# Minibinder mutants against a Gracilibacteria protein

The target was the pyridoxamine 5'-phosphate oxidase N-terminal domain-containing protein from unclassified Candidatus Gracilibacteria.

Target sequence: MEYTAILYELLSGNTYLSLATADENGTPWASPVVYEFDETQGNLFFISAPDSRHIRNISKNPTVAFSIYNSAQTVGNAFGIQGSGRVEEVDSMDMPAELRSSLLSKVSMIVLNRSHRFYKIMIDEIYLPHAERWKNDKPLRILVMKNNKNNP

Starting minibinder: SSRERIARRMKADPDLQRFIRTNPNVQRALAQSVEEFLAEAGRTGDPAARREVMRDQILRVAEVYLGIR

Here is the predicted structure of the unmutated complex.
């Protein structure tokens, strides 16, 4: 409950997520992408060129991890989101219209010269730092979202 | 043609028309992109070229919004 409000504040207060993908051999790649959060369904959306490396990775291996944090925060806070999920391309007209418009507004500078598509992260798990439990001057992580319906 | 298909779909979508017409980020991106294209073509200050490039760039926004391939 309190952690749900913290999760929403983190999601609404940031613009980029760091998306971790891997190819069919497990070789990892990290890509910053602009995102929107659908709080009704608990999904993230982003836009990317279909020929980008992270999109080529998800076409072979749709399993991803992601982090969201303010990189300007004071060292030692460890405040941010760690999560996992699976990615699929979505028809833009099947997205919530307000999220499609918001996301396209945020990335409007990049879409004018290169083909782009919309993608959904179906979230499996999200962790936040625990407010009161620490080890070695770092907060312990607490599970704040788990979606068993998305685990095949 | 794909440009004609995009234009027809855009004309049938008042939310898309409003989004393009009123969104300040989209309008800023369109203006900047149009000036870059005109400068690269040596057509800066040509009003007819500006209108044509603006129309083309609007259709690119519409293409992404509508998911046309």
């Amino acid at each position: 409950m309190e952690y749900t409000a913290i999760l929403y504040e983190l999601l609404s207060g940031n613009t980029y997520l760091s998306l971790a993908t891997a190819d069919e051999n497990g070789t990892p790649w990290a890509s910053p992408v602009v995102y929107e959060f659908d709080e009704t369904q608990g999904n993230l959306f982003f836009i990317s060129a279909p020929d980008s490396r992270h999109i080529r990775n998800i076409s072979k291996n749709p399993t991803v991890a992601f982090s969201i944090y303010n990189s300007a925060q004071t060292v030692g806070n460890a405040f941010g989101i760690q999560g996992s999920g699976r990615v699929e391309e979505v028809d833009s007209m099947d997205m919530p219209a307000e999220l499609r418009s918001s996301l396209l507004s945020k990335v409007s500078m990049i879409v004018l010269n290169r083909s782009h598509r919309f993608y959904k992260i179906m979230i499996d798990e999200i962790y936040l730092p625990h407010a009161e439990r620490w080890k070695n001057d770092k907060p312990l992580r607490i599970l704040v979202m788990k979606n068993n319906k998305n685990n095949p | 043609s794909s440009r004609e298909r995009i234009a027809r779909r855009m004309k049938a979508d008042p939310d898309l028309q409003r989004f393009i017409r009123t969104n300040p980020n989209v309008q800023r991106a369109l203006a900047q992109s149009v000036e870059e294209f005109l400068a690269e073509a040596g057509r800066t200050g040509d009003p007819a070229a500006r209108r044509e490039v603006m129309r083309d760039q609007i259709l690119r926004v519409a293409e992404v919004y509508l998911g046309i391939r």

All structures and binding outcomes described here were computed, not measured.

## Contacts around target Met93 and Ser105

The first mutant, D13E/N23D, was predicted to bind better than the starting design. Binder residue 13, in a loop, only grazed target Met93 as either Asp or Glu, and loop residue Asp23 kept the hydrogen bond that Asn23 had made to target Ser105. A carboxylate can be a stronger acceptor than an amide, but the unchanged contacts did not explain the gain, and neither mutation could be credited alone. This mutant became the reference.

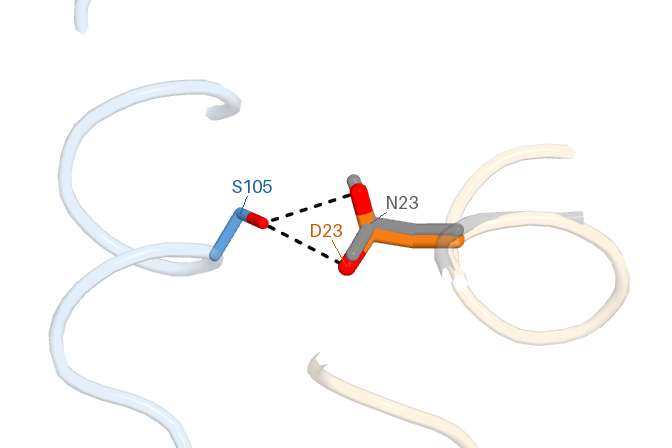
N23D beside target Ser105, with the old side chain in gray, the new one in orange and the target in blue. Dashes in these pictures mark polar contacts in a single prediction; the text counts only contacts that most of the models share.

F19M/G67N greatly reduced predicted binding and gave no reliable pose. In the reference, Phe19 in the binder's second helix lay against target Ser101, Leu104 and Ser105, while the backbone of loop residue Gly67 hydrogen-bonded to target Ser92. Losing the flat ring, glycine's backbone freedom, or both may have been responsible.

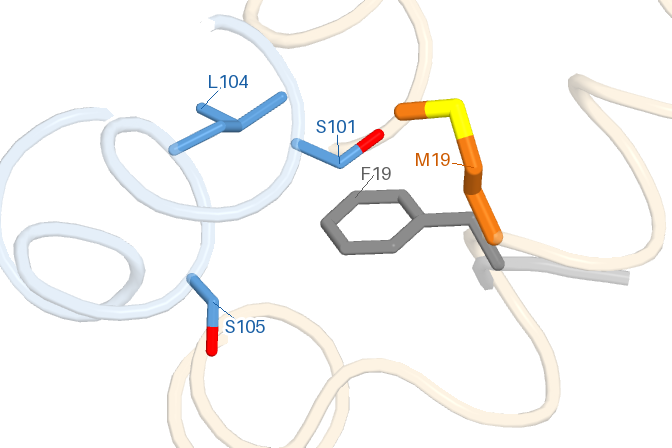
F19M overlaid on the earlier pose, with target Ser101, Leu104 and Ser105.

## The binder's C-terminal region

Y65L was predicted to be strongly deleterious, and the model could not place the binder with confidence. Tyr65, in the binder's fourth helix, had packed against target Met93, Arg100 and Leu104, hydrogen-bonding to Arg100 and, through its backbone, to Ser92. Leucine is hydrophobic but probably lacked the reach and hydroxyl needed to serve this partly polar site.

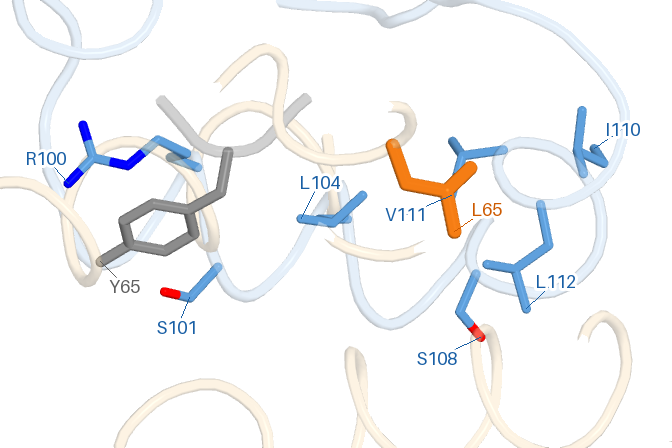
Y65L overlaid on the earlier pose, with target residues including Arg100, Leu104 and Val111.

With Y65A/R69K, predicted affinity again decreased sharply, and no dependable pose emerged. Alanine removed the ring of binder Tyr65, while lysine replaced the terminal Arg69, which had formed a salt bridge with target Glu89 and rested against target Arg117 despite their like charges. Given Y65L, the loss of tyrosine alone could plausibly account for the result.

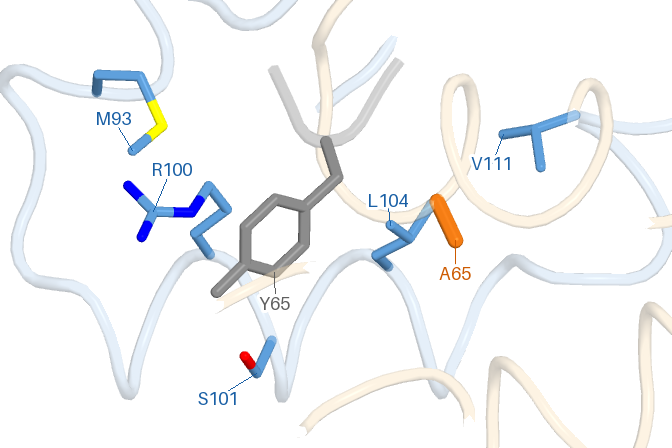
Y65A overlaid on the earlier pose, with target residues including Met93, Arg100 and Leu104.

## The region around target Leu112

F37R was expected to enhance affinity. Phe37, in the binder's third helix, had made no consistent contact with the target, whereas Arg37 hydrogen-bonded to the backbone of target Leu112 and to Asn113. Its long side chain, tipped with donors, apparently reached polar groups that a phenyl ring could not use. The mutation joined D13E/N23D in the reference.

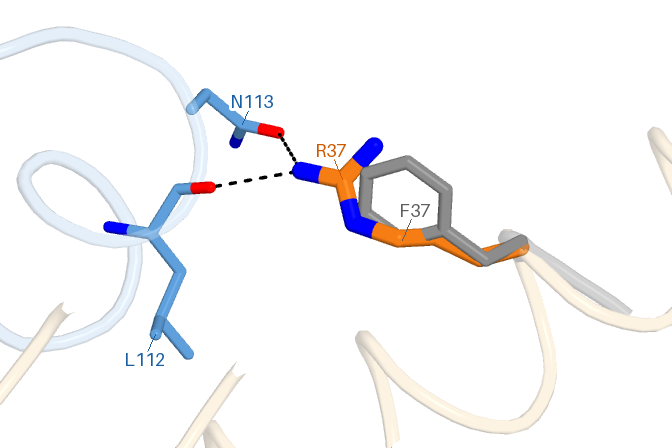
F37R with target Leu112 and Asn113.

R60Y was less likely to bind, by the model. Arg60, in the binder's fourth helix, had packed against target Leu112 and hydrogen-bonded to its backbone, but Tyr60 only brushed Val111 and Leu112. The rigid ring seemed a poor substitute for a flexible chain that supplied both packing and a donor.

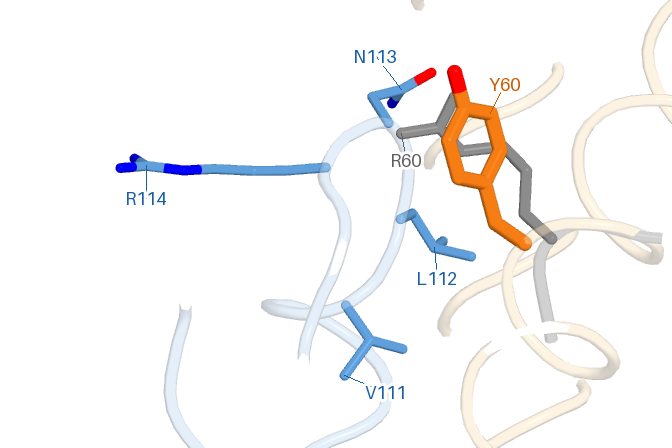
R60Y with target Val111, Leu112, Asn113 and Arg114.

## The binder's loops

For E13K/R69S, predicted binding was greatly reduced, and the pose was uncertain. Lys13 reversed a binder charge at the margin of target Met93, while Ser69 lacked the charge and length with which Arg69 had engaged target Glu89 and Arg117. The latter seemed the likelier cause, although the two were not separated.

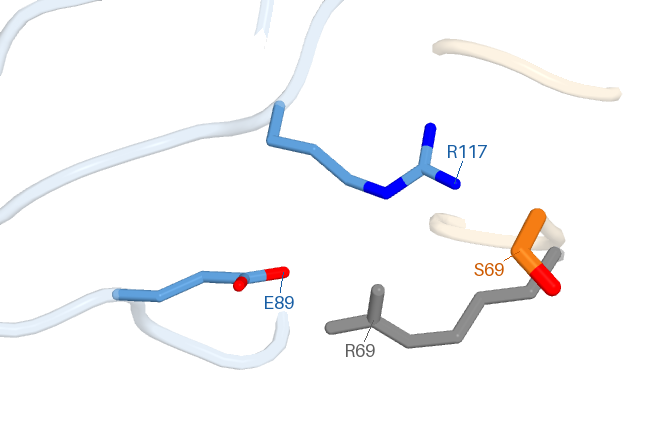
R69S overlaid on the earlier pose, with target Glu89 and Arg117.

D23T was predicted to be highly deleterious, leaving no credible pose. Both Asn and Asp at this binder position had hydrogen-bonded to target Ser105. Threonine is also polar, but its shorter, branched side chain may have missed that partner or distorted the loop.

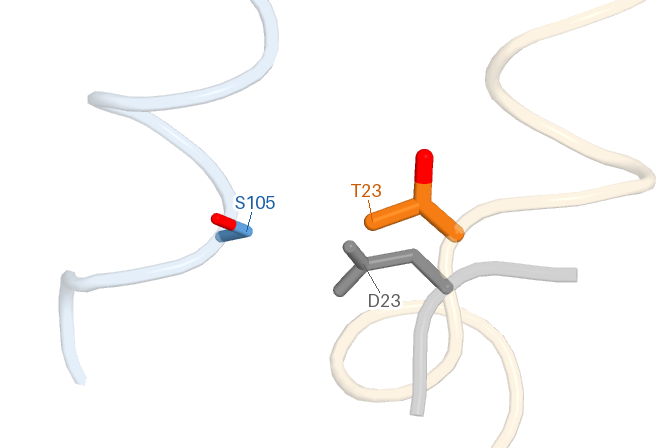
D23T beside target Ser105.

Predicted affinity decreased with E13Y. Binder Tyr13 packed against target Met93, which Glu13 had only grazed, but binder Tyr65 lost its own contact with Met93. The new packing thus appeared to displace a more useful interaction.

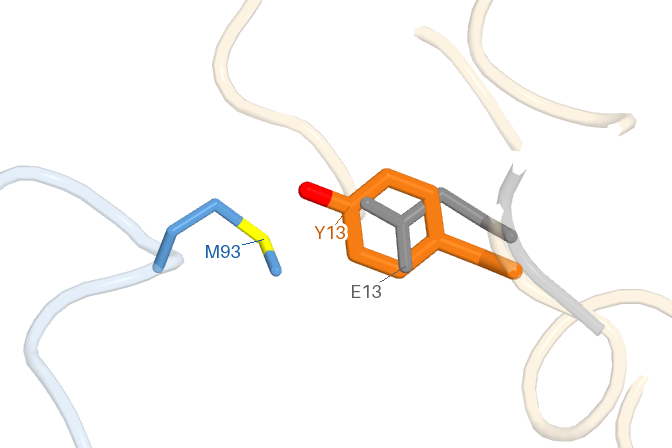
E13Y beside target Met93.

## The binder's third and fourth helices

R60W/V64L was expected to reduce affinity. Binder Trp60 lay against target Asn113 and Arg114, giving up the packing and backbone hydrogen bond at Leu112. Binder Leu64 kept valine's contacts with target Leu104, Val111 and Phe118 and added Ile47 and His116, while binder Ser33 and Gln57 gained hydrogen bonds to Asn113. As with R60Y, losing arginine may have been the cost, so the value of V64L alone remained unknown.

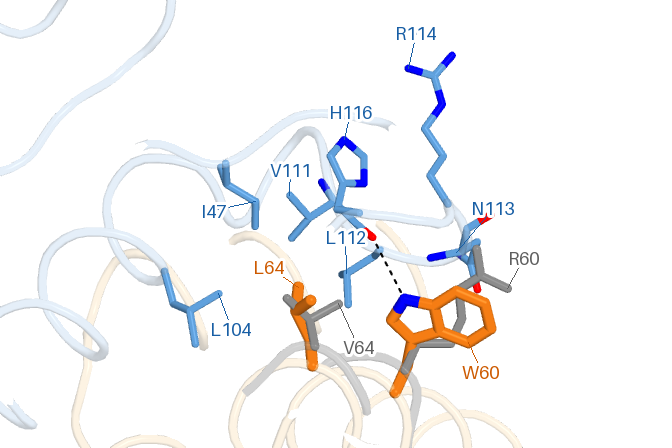
R60W/V64L with target residues including Ile47, Leu104, Val111, Leu112, Asn113 and Arg114.

By the model, A29K/Y65F was far less likely to bind, and its placement was unresolved. Binder Ala29 had sat against target Ser108 and Met109, where a long, charged lysine might not fit. Phe65 retained the ring but lacked the hydroxyl that presumably bonded to target Arg100. Either mutation could have caused the decline.

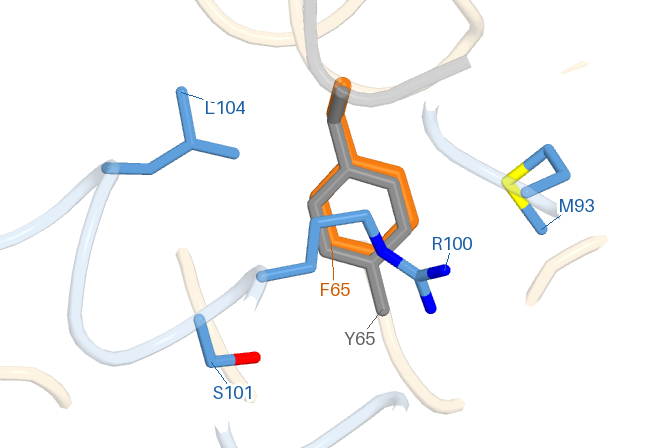
Y65F with target Met93, Arg100, Ser101 and Leu104.

V26L was predicted to be roughly neutral and was not retained. Val26, in the binder's third helix, had made glancing contact with target Ser105 and Ser108; Leu26 skimmed only Ser108, and binder Asp23 gained packing against Ser105. This peripheral position apparently tolerated either aliphatic residue.

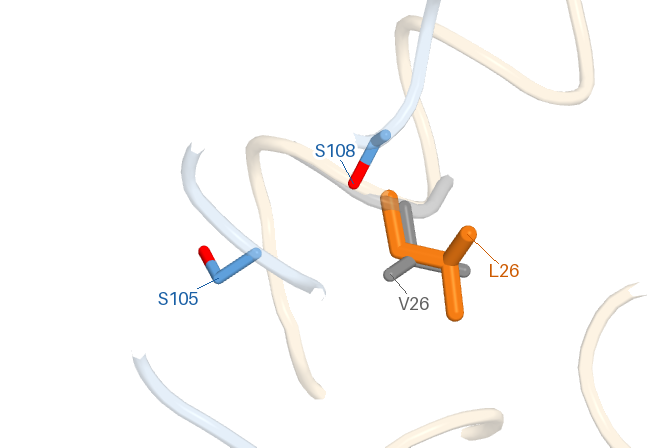
V26L with target Ser105 and Ser108.

## Contacts along target Met93 to Asn113

E13M reduced predicted binding. Like tyrosine, methionine at binder position 13 turned a faint contact with target Met93 into packing, and binder Tyr65 again lost that partner. The repetition suggested that hydrophobic residues here competed with Tyr65.

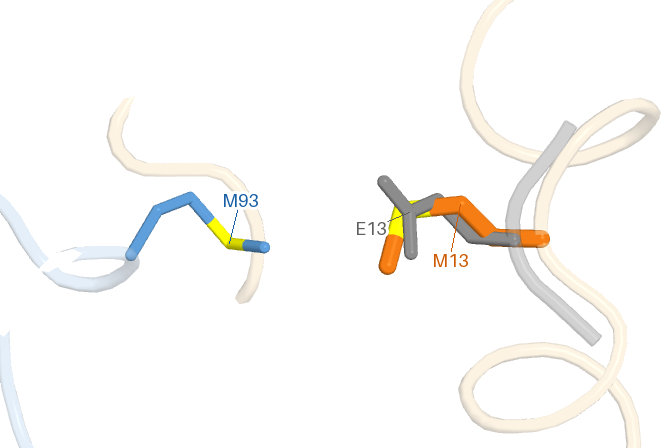
E13M beside target Met93.

N25S/R69K caused a large decrease in predicted affinity. Ser25, in the binder's third helix, kept the backbone hydrogen bond to target Ser108 but lost the bond Asn25 had made to Ser105. Binder Lys69 still lay against target Arg117 but no longer paired with Glu89. Keeping the positive charge therefore did not preserve the salt bridge, which may have required arginine's longer, forked side chain.

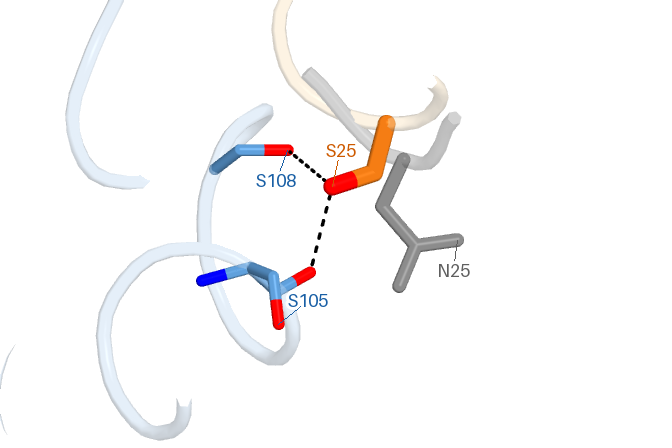
N25S, from the N25S/R69K mutant, with target Ser105 and Ser108.

N25S/S33W was predicted to be deleterious. Binder Ser25 again kept its backbone bond to target Ser108 and lost the hydrogen bond to Ser105, although both it and Asp23 now packed against that serine. Whereas binder Ser33 had contacted target Leu112, Trp33 also covered Met109 and Asn113 and hydrogen-bonded to the Met109 backbone. These additions may have softened the loss of Asn25, but neither mutation was examined alone.

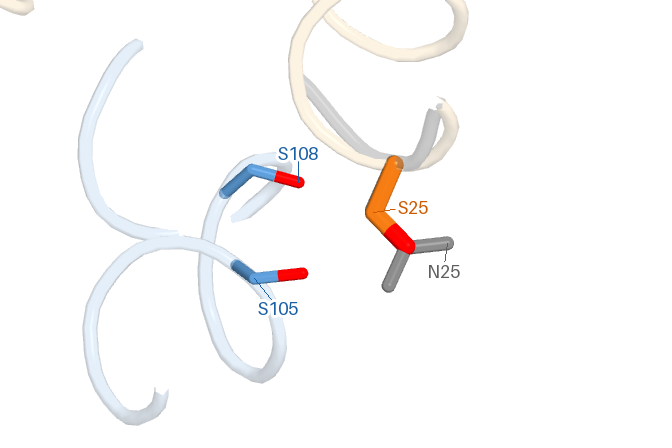
N25S, from the N25S/S33W mutant, with target Ser105 and Ser108.

L66F was expected to reduce affinity. Leucine and phenylalanine at this position in the binder's fourth helix both packed against target Met93, so the contacts offered no explanation.

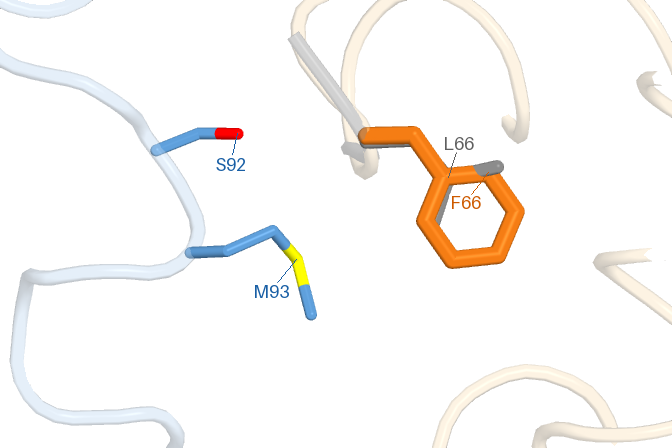
L66F with target Ser92 and Met93.

## The overall interface

The best design carried D13E/N23D/F37R. Its predicted binding was greatly improved over the starting design, and its interface was modelled with confidence.

Final sequence: SSRERIARRMKAEPDLQRFIRTDPNVQRALAQSVEERLAEAGRTGDPAARREVMRDQILRVAEVYLGIR

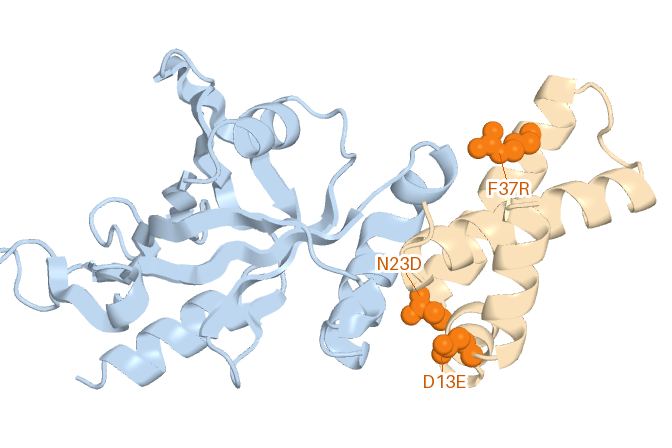
The final complex, with the target in pale blue, the binder in pale orange and the side chains that differ from the start as orange spheres.

The predictions favored a binder that covered the target's hydrophobic residues while satisfying the polar groups beside them. Binder Phe19, Val64 and Tyr65 surrounded target Leu104; Leu30, Ser33, Gln57, Arg60 and Val61 packed against Leu112; and Tyr65 and Leu66 met Met93. Single mutations supported tyrosine at binder position 65 for the Arg100 site, aspartate over threonine at 23 for Ser105, arginines at 37 and 60 for the Leu112 backbone, and leucine over phenylalanine at 66. Paired mutations argued less directly for keeping Asn25 at Ser105 and Arg69 at Glu89, along with the ring of Phe19 and the small Ala29 and Gly67.

The predictions disfavored hydrophobic residues at binder position 13, aromatic rings at 60, and substitutions that removed a hydrogen bond or salt bridge. Extra packing did not compensate when an existing interaction was lost, whereas giving an unused position a polar partner improved predicted binding.